Target, acyl carrier protein from Bauldia (possibly one domain of it): MDTLGRVQKIIAEQLERPSDDVRPETRLENLGDSLDLIEVVYALEVEFKVDVPLNSKAPGESLDTVQDVARIIDRLVAEREAA
Starting binder, a 126-residue nanobody: DVQLVESGGGLVQAGGSLRLSCAASGFTLGDYRMYWGRQAPGKGREWVSGIQGGSDNTAYASSVKGRFTISRDNAKNTLYLQMNNLKPEDTALYYCVKPLYSREERTERPPRPLYWGQGTQVTVSS

In silico complex, binder last:
């Protein structure tokens, strides 16, 4: 399962939403409030063994959708592996 | 026992300032990523600010950036939120939030990884 698929699964499980609700284009604001999303970040850190910085949305990056989360996770995993 | 006790709320006029405190016990606050959240009546919970465990990296919601400052005092095991230039839309119950585990303890995905306190009310009059 690729990063996007793993991210979709974790979000659905963490927020107790049907898998069909969590599509790549689904906006995060439609899935939960801001604190729900912090809980998701914690679950992703455990799954991918990365530290997600508090300012994970760097200048120029988008953090609106499920796909955006997966891109950020891909970047963090790549940075960890390059070290 | 983990306890989070918020204080420092109150009634303040727009443009005023307040400093909120979150006294922590049962854990070492500086080891954890900590947050301030707020909730106005009938609205969802809103993330306000966070501070990284083990460092002083901070982040803010766009609605409060430039007006609010998160900090902590590890000797007092206390988290702070300095709120300046307050607006009526800042009216809410404010609470501090602790993750269940520190960075070093994360080995399993918990179903509910966050704790929060009872909160302190901030009311901003126009």
């Amino acid at each position: 399962m690729d990063t996007l698929g793993r991210v979709q699964k974790i979000i659905a499980e963490q927020l107790e939403r049907p898998s069909d609700d969590v599509r790549p284009e689904t906006r995060l604001e439609n899935l939960g409030d801001s604190l729900d999303l912090i809980e998701v970040v914690y679950a992703l850190e455990v799954e991918f063994k990365v530290d997600v910085p508090l300012n994970s949305k760097a200048p120029g990056e988008s953090l609106d959708t499920v796909q955006d989360v997966a891109r950020i996770i891909d970047r963090l995993v790549a940075e960890r592996e390059a070290a | 026992d983990v306890q989070l006790v918020e204080s420092g709320g109150g009634l303040v006029q727009a443009g005023g300032s307040l400093r909120l405190s979150c006294a922590a016990s049962g854990f070492t606050l500086g080891d954890y990523r900590m947050y301030w959240g707020r909730q106005a009546p009938g609205k969802g919970r809103e993330w306000v600010s966070g501070i990284q465990g083990g460092s002083d990296n901070t982040a803010y919601a766009s609605s409060v950036k430039g007006r609010f400052t998160i900090s902590r005092d590890n000797a007092k095991n206390t988290l702070y939120l300095q709120m300046n230039n307050l607006k009526p839309e800042d009216t809410a119950l404010y609470y501090c939030v602790k993750p269940l585990y520190s960075r070093e303890e994360r080995t399993e995905r918990p179903p509910r990884p966050l704790y929060w306190g009872q909160g302190t009310q901030v009311t901003v009059s126009s």

Acyl carrier proteins ferry growing acyl chains between enzymes. The site on this one is mostly helical, with a greasy strip (Leu35, Ile38, Tyr42, Ala43, Val46, Leu54) edged by acids: Glu13, Asp33, Asp36, Glu39, Glu45 and Asp51. Lys57 is a rare positive charge there. The nanobody, numbered sequentially along its chain, met this surface with all three CDRs and some framework. Its framework Arg45 paired with the target's Asp33 and Asp36, while several CDR3 arginines reached other acids. All structures and binding effects described here are computed predictions; none was measured.

The first variant combined P99V and P113Y, both in CDR3, for a predicted gain. Val99 still packed against the target's Tyr42, as Pro99 had. Pro113 had rested on Glu39 and Tyr42; Tyr113 covered Tyr42, Ala43 and Val46, and its backbone hydrogen-bonded to Glu39. The wider aromatic contact may have helped, although the binder's Arg33 and Arg106 both lost salt bridges with Glu45. Both replacements joined the running best.

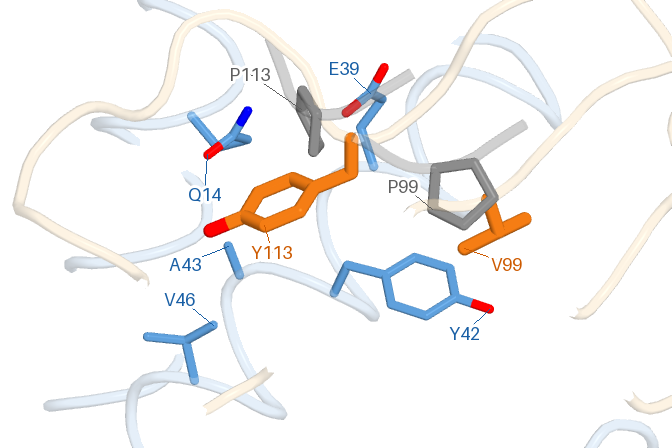
P113Y and P99V beside the target's Glu39, Tyr42, Ala43 and Val46, with the old side chains gray, the new ones orange and the target blue. The close-ups each come from a single predicted structure, whose polar contacts are dashed; the discussion ignores those that don't recur across predictions.

A59S in CDR2 and R103F in CDR3 came next, and the predicted effect was negative. Ala59 had packed on the target's Leu54, which Ser59 only grazed. Arg103 had formed a salt bridge with Asp51; Phe103 gave that up for slight contact with Glu45, Val46, Lys49 and Val50. Losing a positive charge beside an acid is a plausible cause, but the two replacements were not separated. The running best was unchanged.

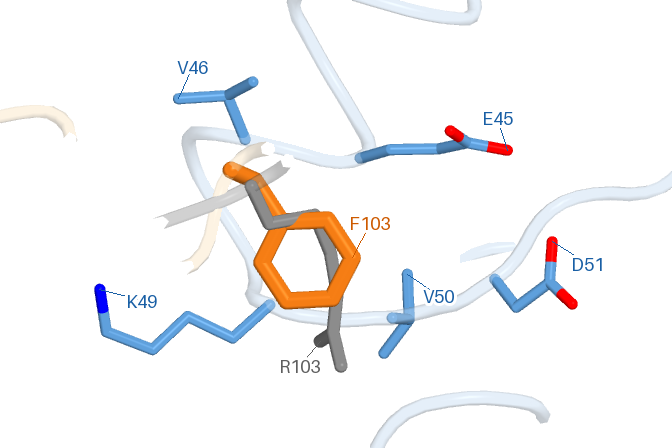
R103F near the target's Glu45, Val46, Lys49, Val50 and Asp51.

R33Q in CDR1 was then joined to Y113L in CDR3, with a large predicted loss. In the running best, Arg33 hydrogen-bonded to the target's Tyr42 and to the backbone of Val52, and also packed on Leu54. Tyr113 covered Tyr42, Ala43 and Val46. The variant could not be placed reliably on the target, so its new contacts are unknown. Leucine lacks tyrosine's aromatic ring, which may be part of the reason. Neither replacement was kept.

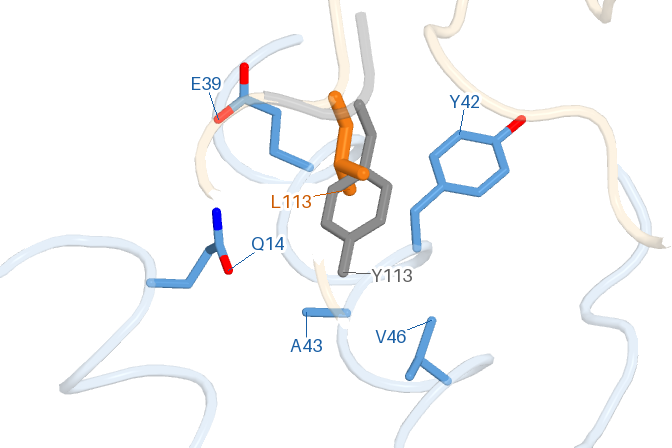
Y113L near the target's Glu39, Tyr42, Ala43 and Val46.

Two isoleucines followed in CDR3, V99I and R103I, and the model returned a predicted loss. Ile99 kept the packing on the target's Tyr42. Ile103 also settled on Tyr42, with a backbone hydrogen bond to it, but the salt bridge from Arg103 to Asp51 was gone. Binder Arg33 regained its salt bridge with Glu45, which evidently did not make up the difference. The missing charge at 103 may explain the result. The running best stood.

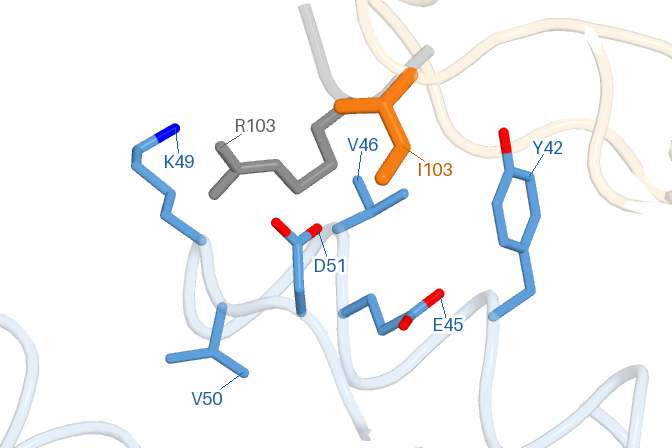
R103I near the target's Tyr42, Glu45, Val46 and Asp51.

With Y101N and R103L, again both in CDR3, the predicted effect was negative. Tyr101 had no lasting contact with the target, and Asn101 only brushed Tyr42. Leu103 packed on Val46 but, being uncharged, could not replace the salt bridge to Asp51. Binder Tyr35 also lost its hydrogen bond to Tyr42, while Arg33 again reached Glu45. The exchange of charge for grease at 103 is one likely contributor. Both replacements were dropped.

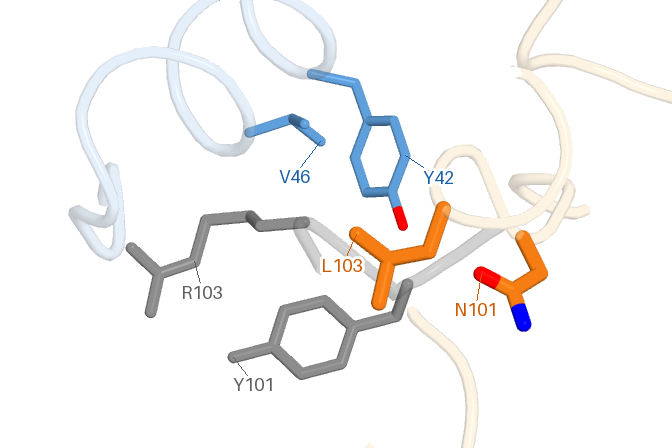
R103L and Y101N near the target's Tyr42 and Val46, with the old binder laid onto the new pose.

R33S in CDR1 and R106L in CDR3 together brought a large predicted loss. Arg33 had its hydrogen bonds to Tyr42 and the Val52 backbone, plus packing on Leu54; Arg106 packed on Val46. No dependable placement emerged for the variant, so what Ser33 and Leu106 would touch is unclear. Removing a positive charge at 106, in a largely acidic site, may have hurt. The running best carried on without them.

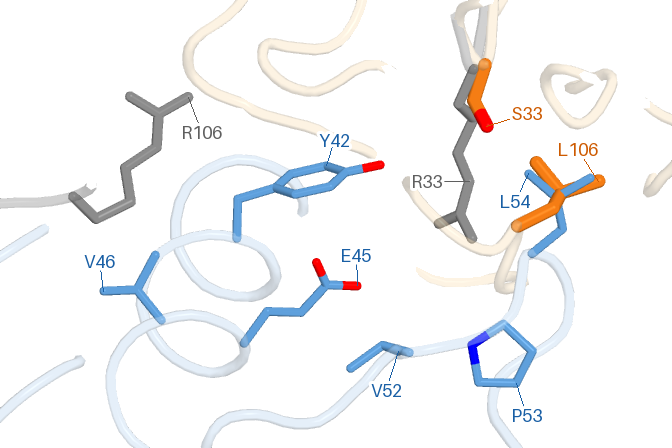
R33S and R106L near the target's Tyr42, Glu45, Val46 and Leu54, with the variant laid onto the earlier design's pose.

R106I and Y113D, both in CDR3, were tried together, and the predicted loss was large. Arg106 had packed on the target's Val46, and Tyr113 had covered Tyr42, Ala43 and Val46. Once more the modelled position was too uncertain to read contacts from. An aspartate at 113 would bring negative charge towards Glu39, a plausible source of trouble, but the pairing leaves the blame unassigned. Neither replacement went forward.

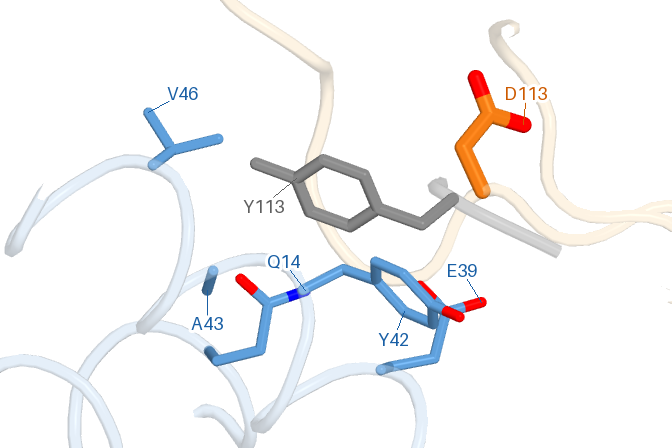
Y113D near the target's Glu39, Tyr42, Ala43 and Val46, with the variant laid onto the earlier design's pose.

R33E in CDR1 was paired with V99P, which restored the starting proline in CDR3, for a predicted gain. Glu33 kept the packing on the target's Leu54 but lost Arg33's hydrogen bonds to Tyr42 and the Val52 backbone. Pro99 packed on Tyr42, just as Val99 had. Elsewhere, the backbone of binder Thr58 gained a hydrogen bond to Asn55, while Tyr35 lost its packing on Leu54. These contacts do not clearly account for the improvement. Both replacements entered the running best.

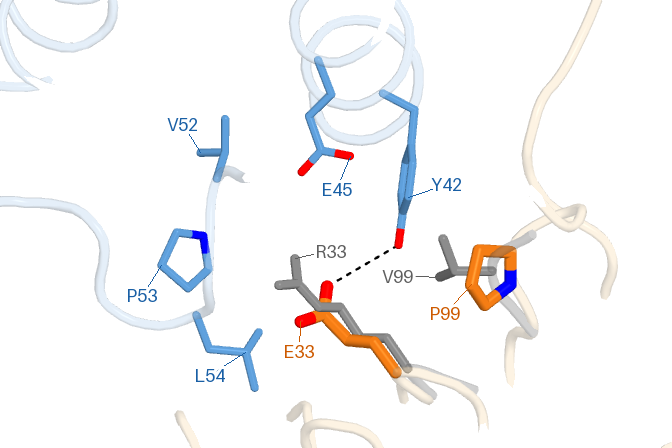
R33E and V99P near the target's Tyr42, Glu45, Val52 and Leu54.

P99R and Y113E then put two charged side chains into CDR3, with a large predicted loss. Arg99 still packed on the target's Tyr42 and formed a salt bridge with Glu45, but it also sat near the like-charged Lys57. Glu113 kept the backbone hydrogen bond to Glu39 and the packing on Tyr42, yet gave up Ala43 and Val46. Binder Tyr95 and Leu114 lost packing on Leu35 and Ile38. Swapping an aromatic ring for an acid beside Glu39 may have contributed. The running best did not change.

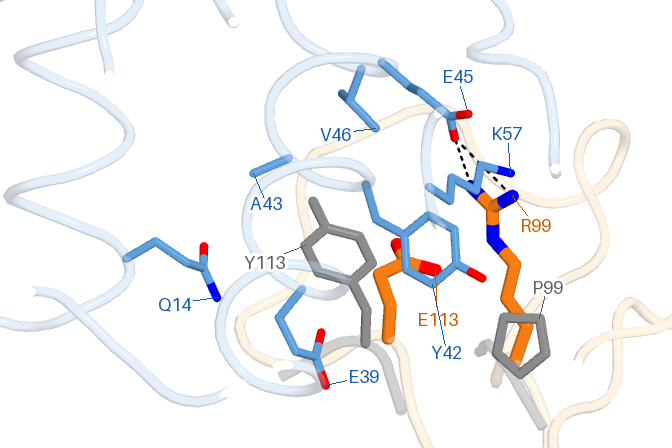
Y113E and P99R near the target's Glu39, Tyr42, Glu45 and Lys57.

E33D in CDR1 and L114Y in CDR3 were tested next; the predicted effect was strongly negative. Glu33 had packed on the target's Leu54. Leu114 had rested on Leu35, Ile38, Glu39 and Tyr42, with a backbone hydrogen bond to Glu39. The variant had no trustworthy position on the target, so the new contacts cannot be described. Tyrosine is bulkier than leucine and may not suit that space. Both were set aside.

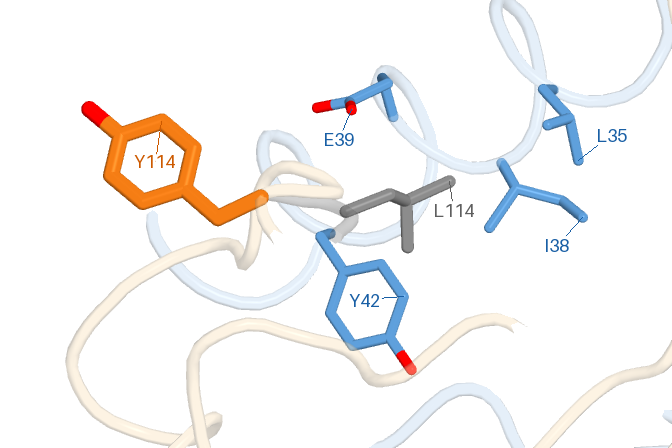
L114Y near the target's Leu35, Ile38, Glu39 and Tyr42, with the variant laid onto the earlier design's pose.

G30D in CDR1 and R103K in CDR3 gave a predicted gain. Neither position had a lasting contact with the target before or after, Arg103 having already let go of Asp51. The changes appeared elsewhere: binder Glu33 formed a salt bridge with Lys57, and framework Trp47 added packing on Leu35 and Ala58, while Thr58 lost its hydrogen bond to Asn55. The new charge pairing may have helped, but how the replacements produced it is not evident. Both were carried forward.

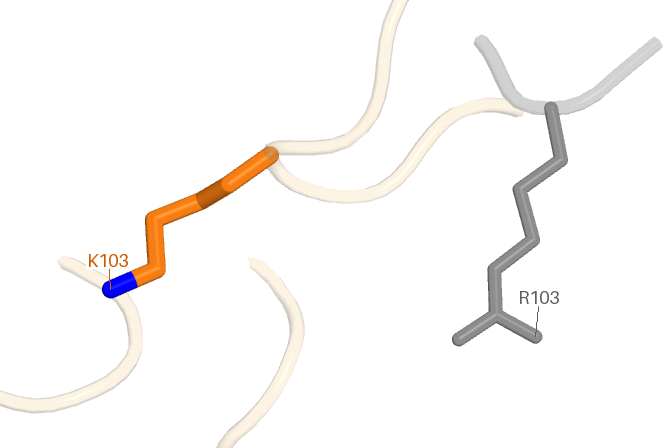
R103K, with the old binder laid onto the new pose and no target residue close enough to be drawn.

Y35H in CDR1, together with E108Q in CDR3, led to a predicted loss. Tyr35 had packed on the target's Ile38 and Tyr42 and hydrogen-bonded to Tyr42. His35 kept only the hydrogen bond, and its smaller, more polar ring probably suited this greasy patch less well. Position 108 merely skimmed Val46 either way, and Trp47 lost its packing on Ala58. The running best kept Tyr35 and Glu108.

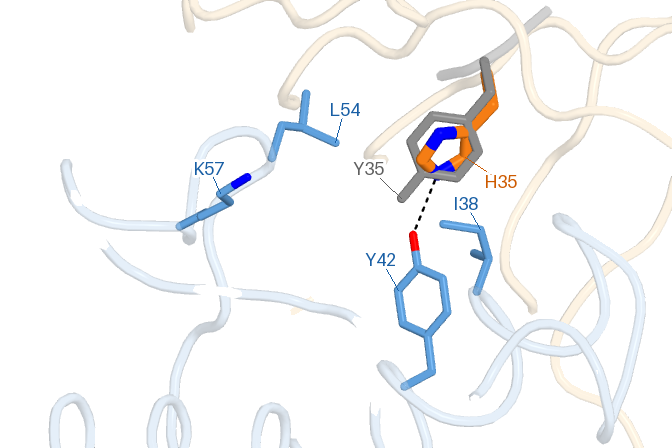
Y35H near the target's Ile38, Tyr42, Leu54 and Lys57.

T58R in CDR2 and R109Y in CDR3 came as a pair, and a predicted loss followed. Residue 58 made only faint contact with the target's Leu54 in both designs. Arg109 had bridged to Glu13 while packing on Ala43 and Val46; Tyr109 held that packing and added Ile10, but had no charge to offer Glu13. That may be why the extra packing did not pay. Neither replacement was adopted.

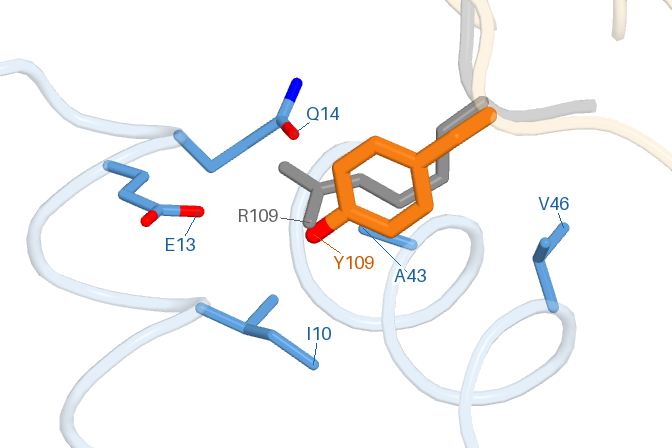
R109Y near the target's Ile10, Glu13, Ala43 and Val46.

I51R in CDR2 and L114P in CDR3 produced a large predicted loss, and the binder shifted on the target. Residue 51 touched Leu54 only lightly before and after. Pro114 packed on Glu39 alone, losing Leu114's contacts with Leu35, Ile38 and Tyr42 and its backbone hydrogen bond. Binder Arg109 also lost Glu13, and Glu33 ended up near the like-charged Glu45. The lost greasy contact at 114 is a reasonable suspect. The running best remained in place.

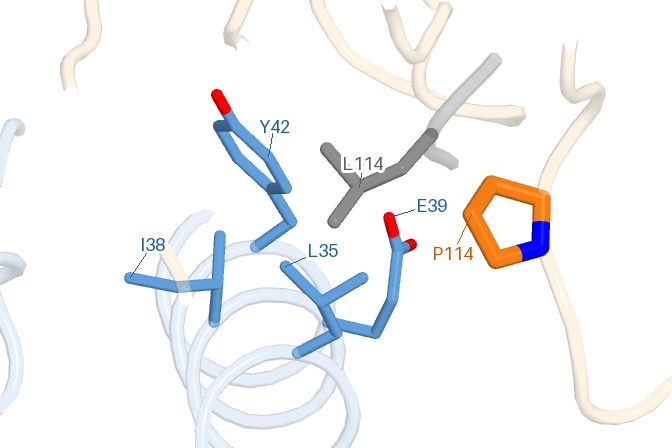
L114P near the target's Leu35, Ile38, Glu39 and Tyr42.

Y35W in CDR1 and Y113K in CDR3 were combined, with a large predicted loss. Trp35 still packed on the target's Ile38 and Tyr42 but lost the hydrogen bond to Tyr42. Lys113 held no lasting contact, and neighboring Leu114 let go of Leu35, Ile38 and Glu39. Lysine's charge is opposite to that of Glu39, so the result hints that the aromatic ring at 113 mattered more than charge. Both were left out.

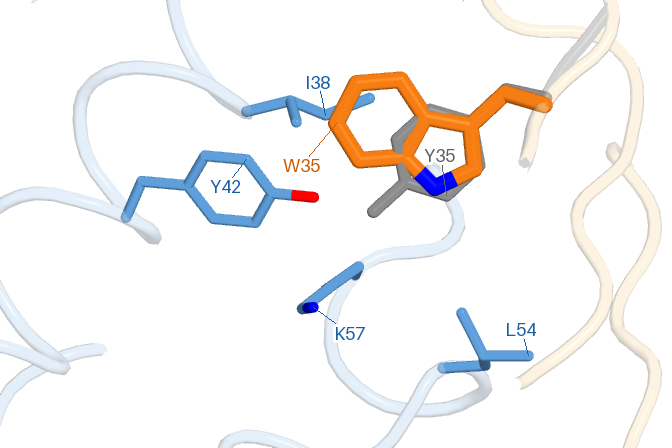
Y35W near the target's Ile38, Tyr42, Leu54 and Lys57.

R112N and Y113D, adjacent in CDR3, also gave a large predicted loss. Arg112 had only skirted the target's Glu39, whereas Asn112 packed on Tyr42. Asp113 lost all of Tyr113's packing and sat close to Glu39, where like charges would be expected to repel. Lys103 gained a salt bridge with Glu45, but Glu33 lost its contacts with Tyr42 and Lys57. The running best was retained.

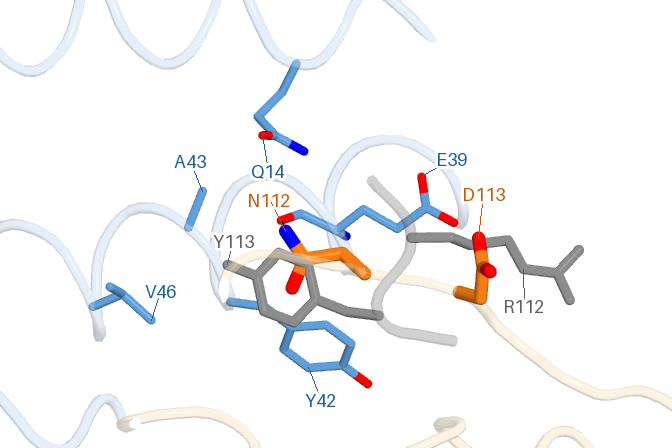
Y113D and R112N near the target's Glu39, Tyr42, Ala43 and Val46.

The overall best was therefore the design carrying G30D, R33E, R103K and P113Y, a large predicted gain over the start, with moderate confidence in its modelled interface.

Final design: DVQLVESGGGLVQAGGSLRLSCAASGFTLDDYEMYWGRQAPGKGREWVSGIQGGSDNTAYASSVKGRFTISRDNAKNTLYLQMNNLKPEDTALYYCVKPLYSKEERTERPPRYLYWGQGTQVTVSS

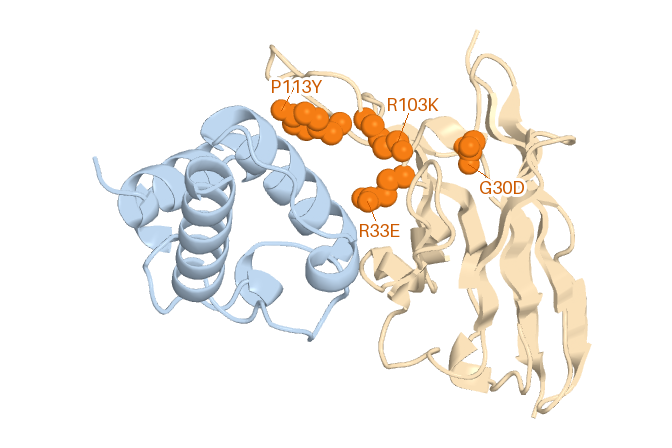
The whole final complex, with the target pale blue, the binder pale orange and the side chains that differ from the start shown as orange spheres.

The predictions favor a binder that lays aromatic and greasy side chains along the helical strip and meets the surrounding acids with positive charge. Tyrosine is favored at 113: leucine, aspartate, glutamate and lysine all came with large predicted losses, though always beside another replacement. Leucine at 114 fared better than tyrosine or proline, and tyrosine at 35 better than histidine or tryptophan, with the same caveat. Arginine is favored at 106 and 109, and a positive residue at 103, where phenylalanine, isoleucine and leucine accompanied losses. Arg45, never varied, held Asp33 and Asp36 throughout the final interface. Glutamate at 33 is the exception to the positive trend, perhaps because it can pair with Lys57. Position 99 is less settled, since both valine and proline appeared in gains. What to avoid, on this evidence, is acid near Glu39 and uncharged replacements for the arginines that face the target's acids.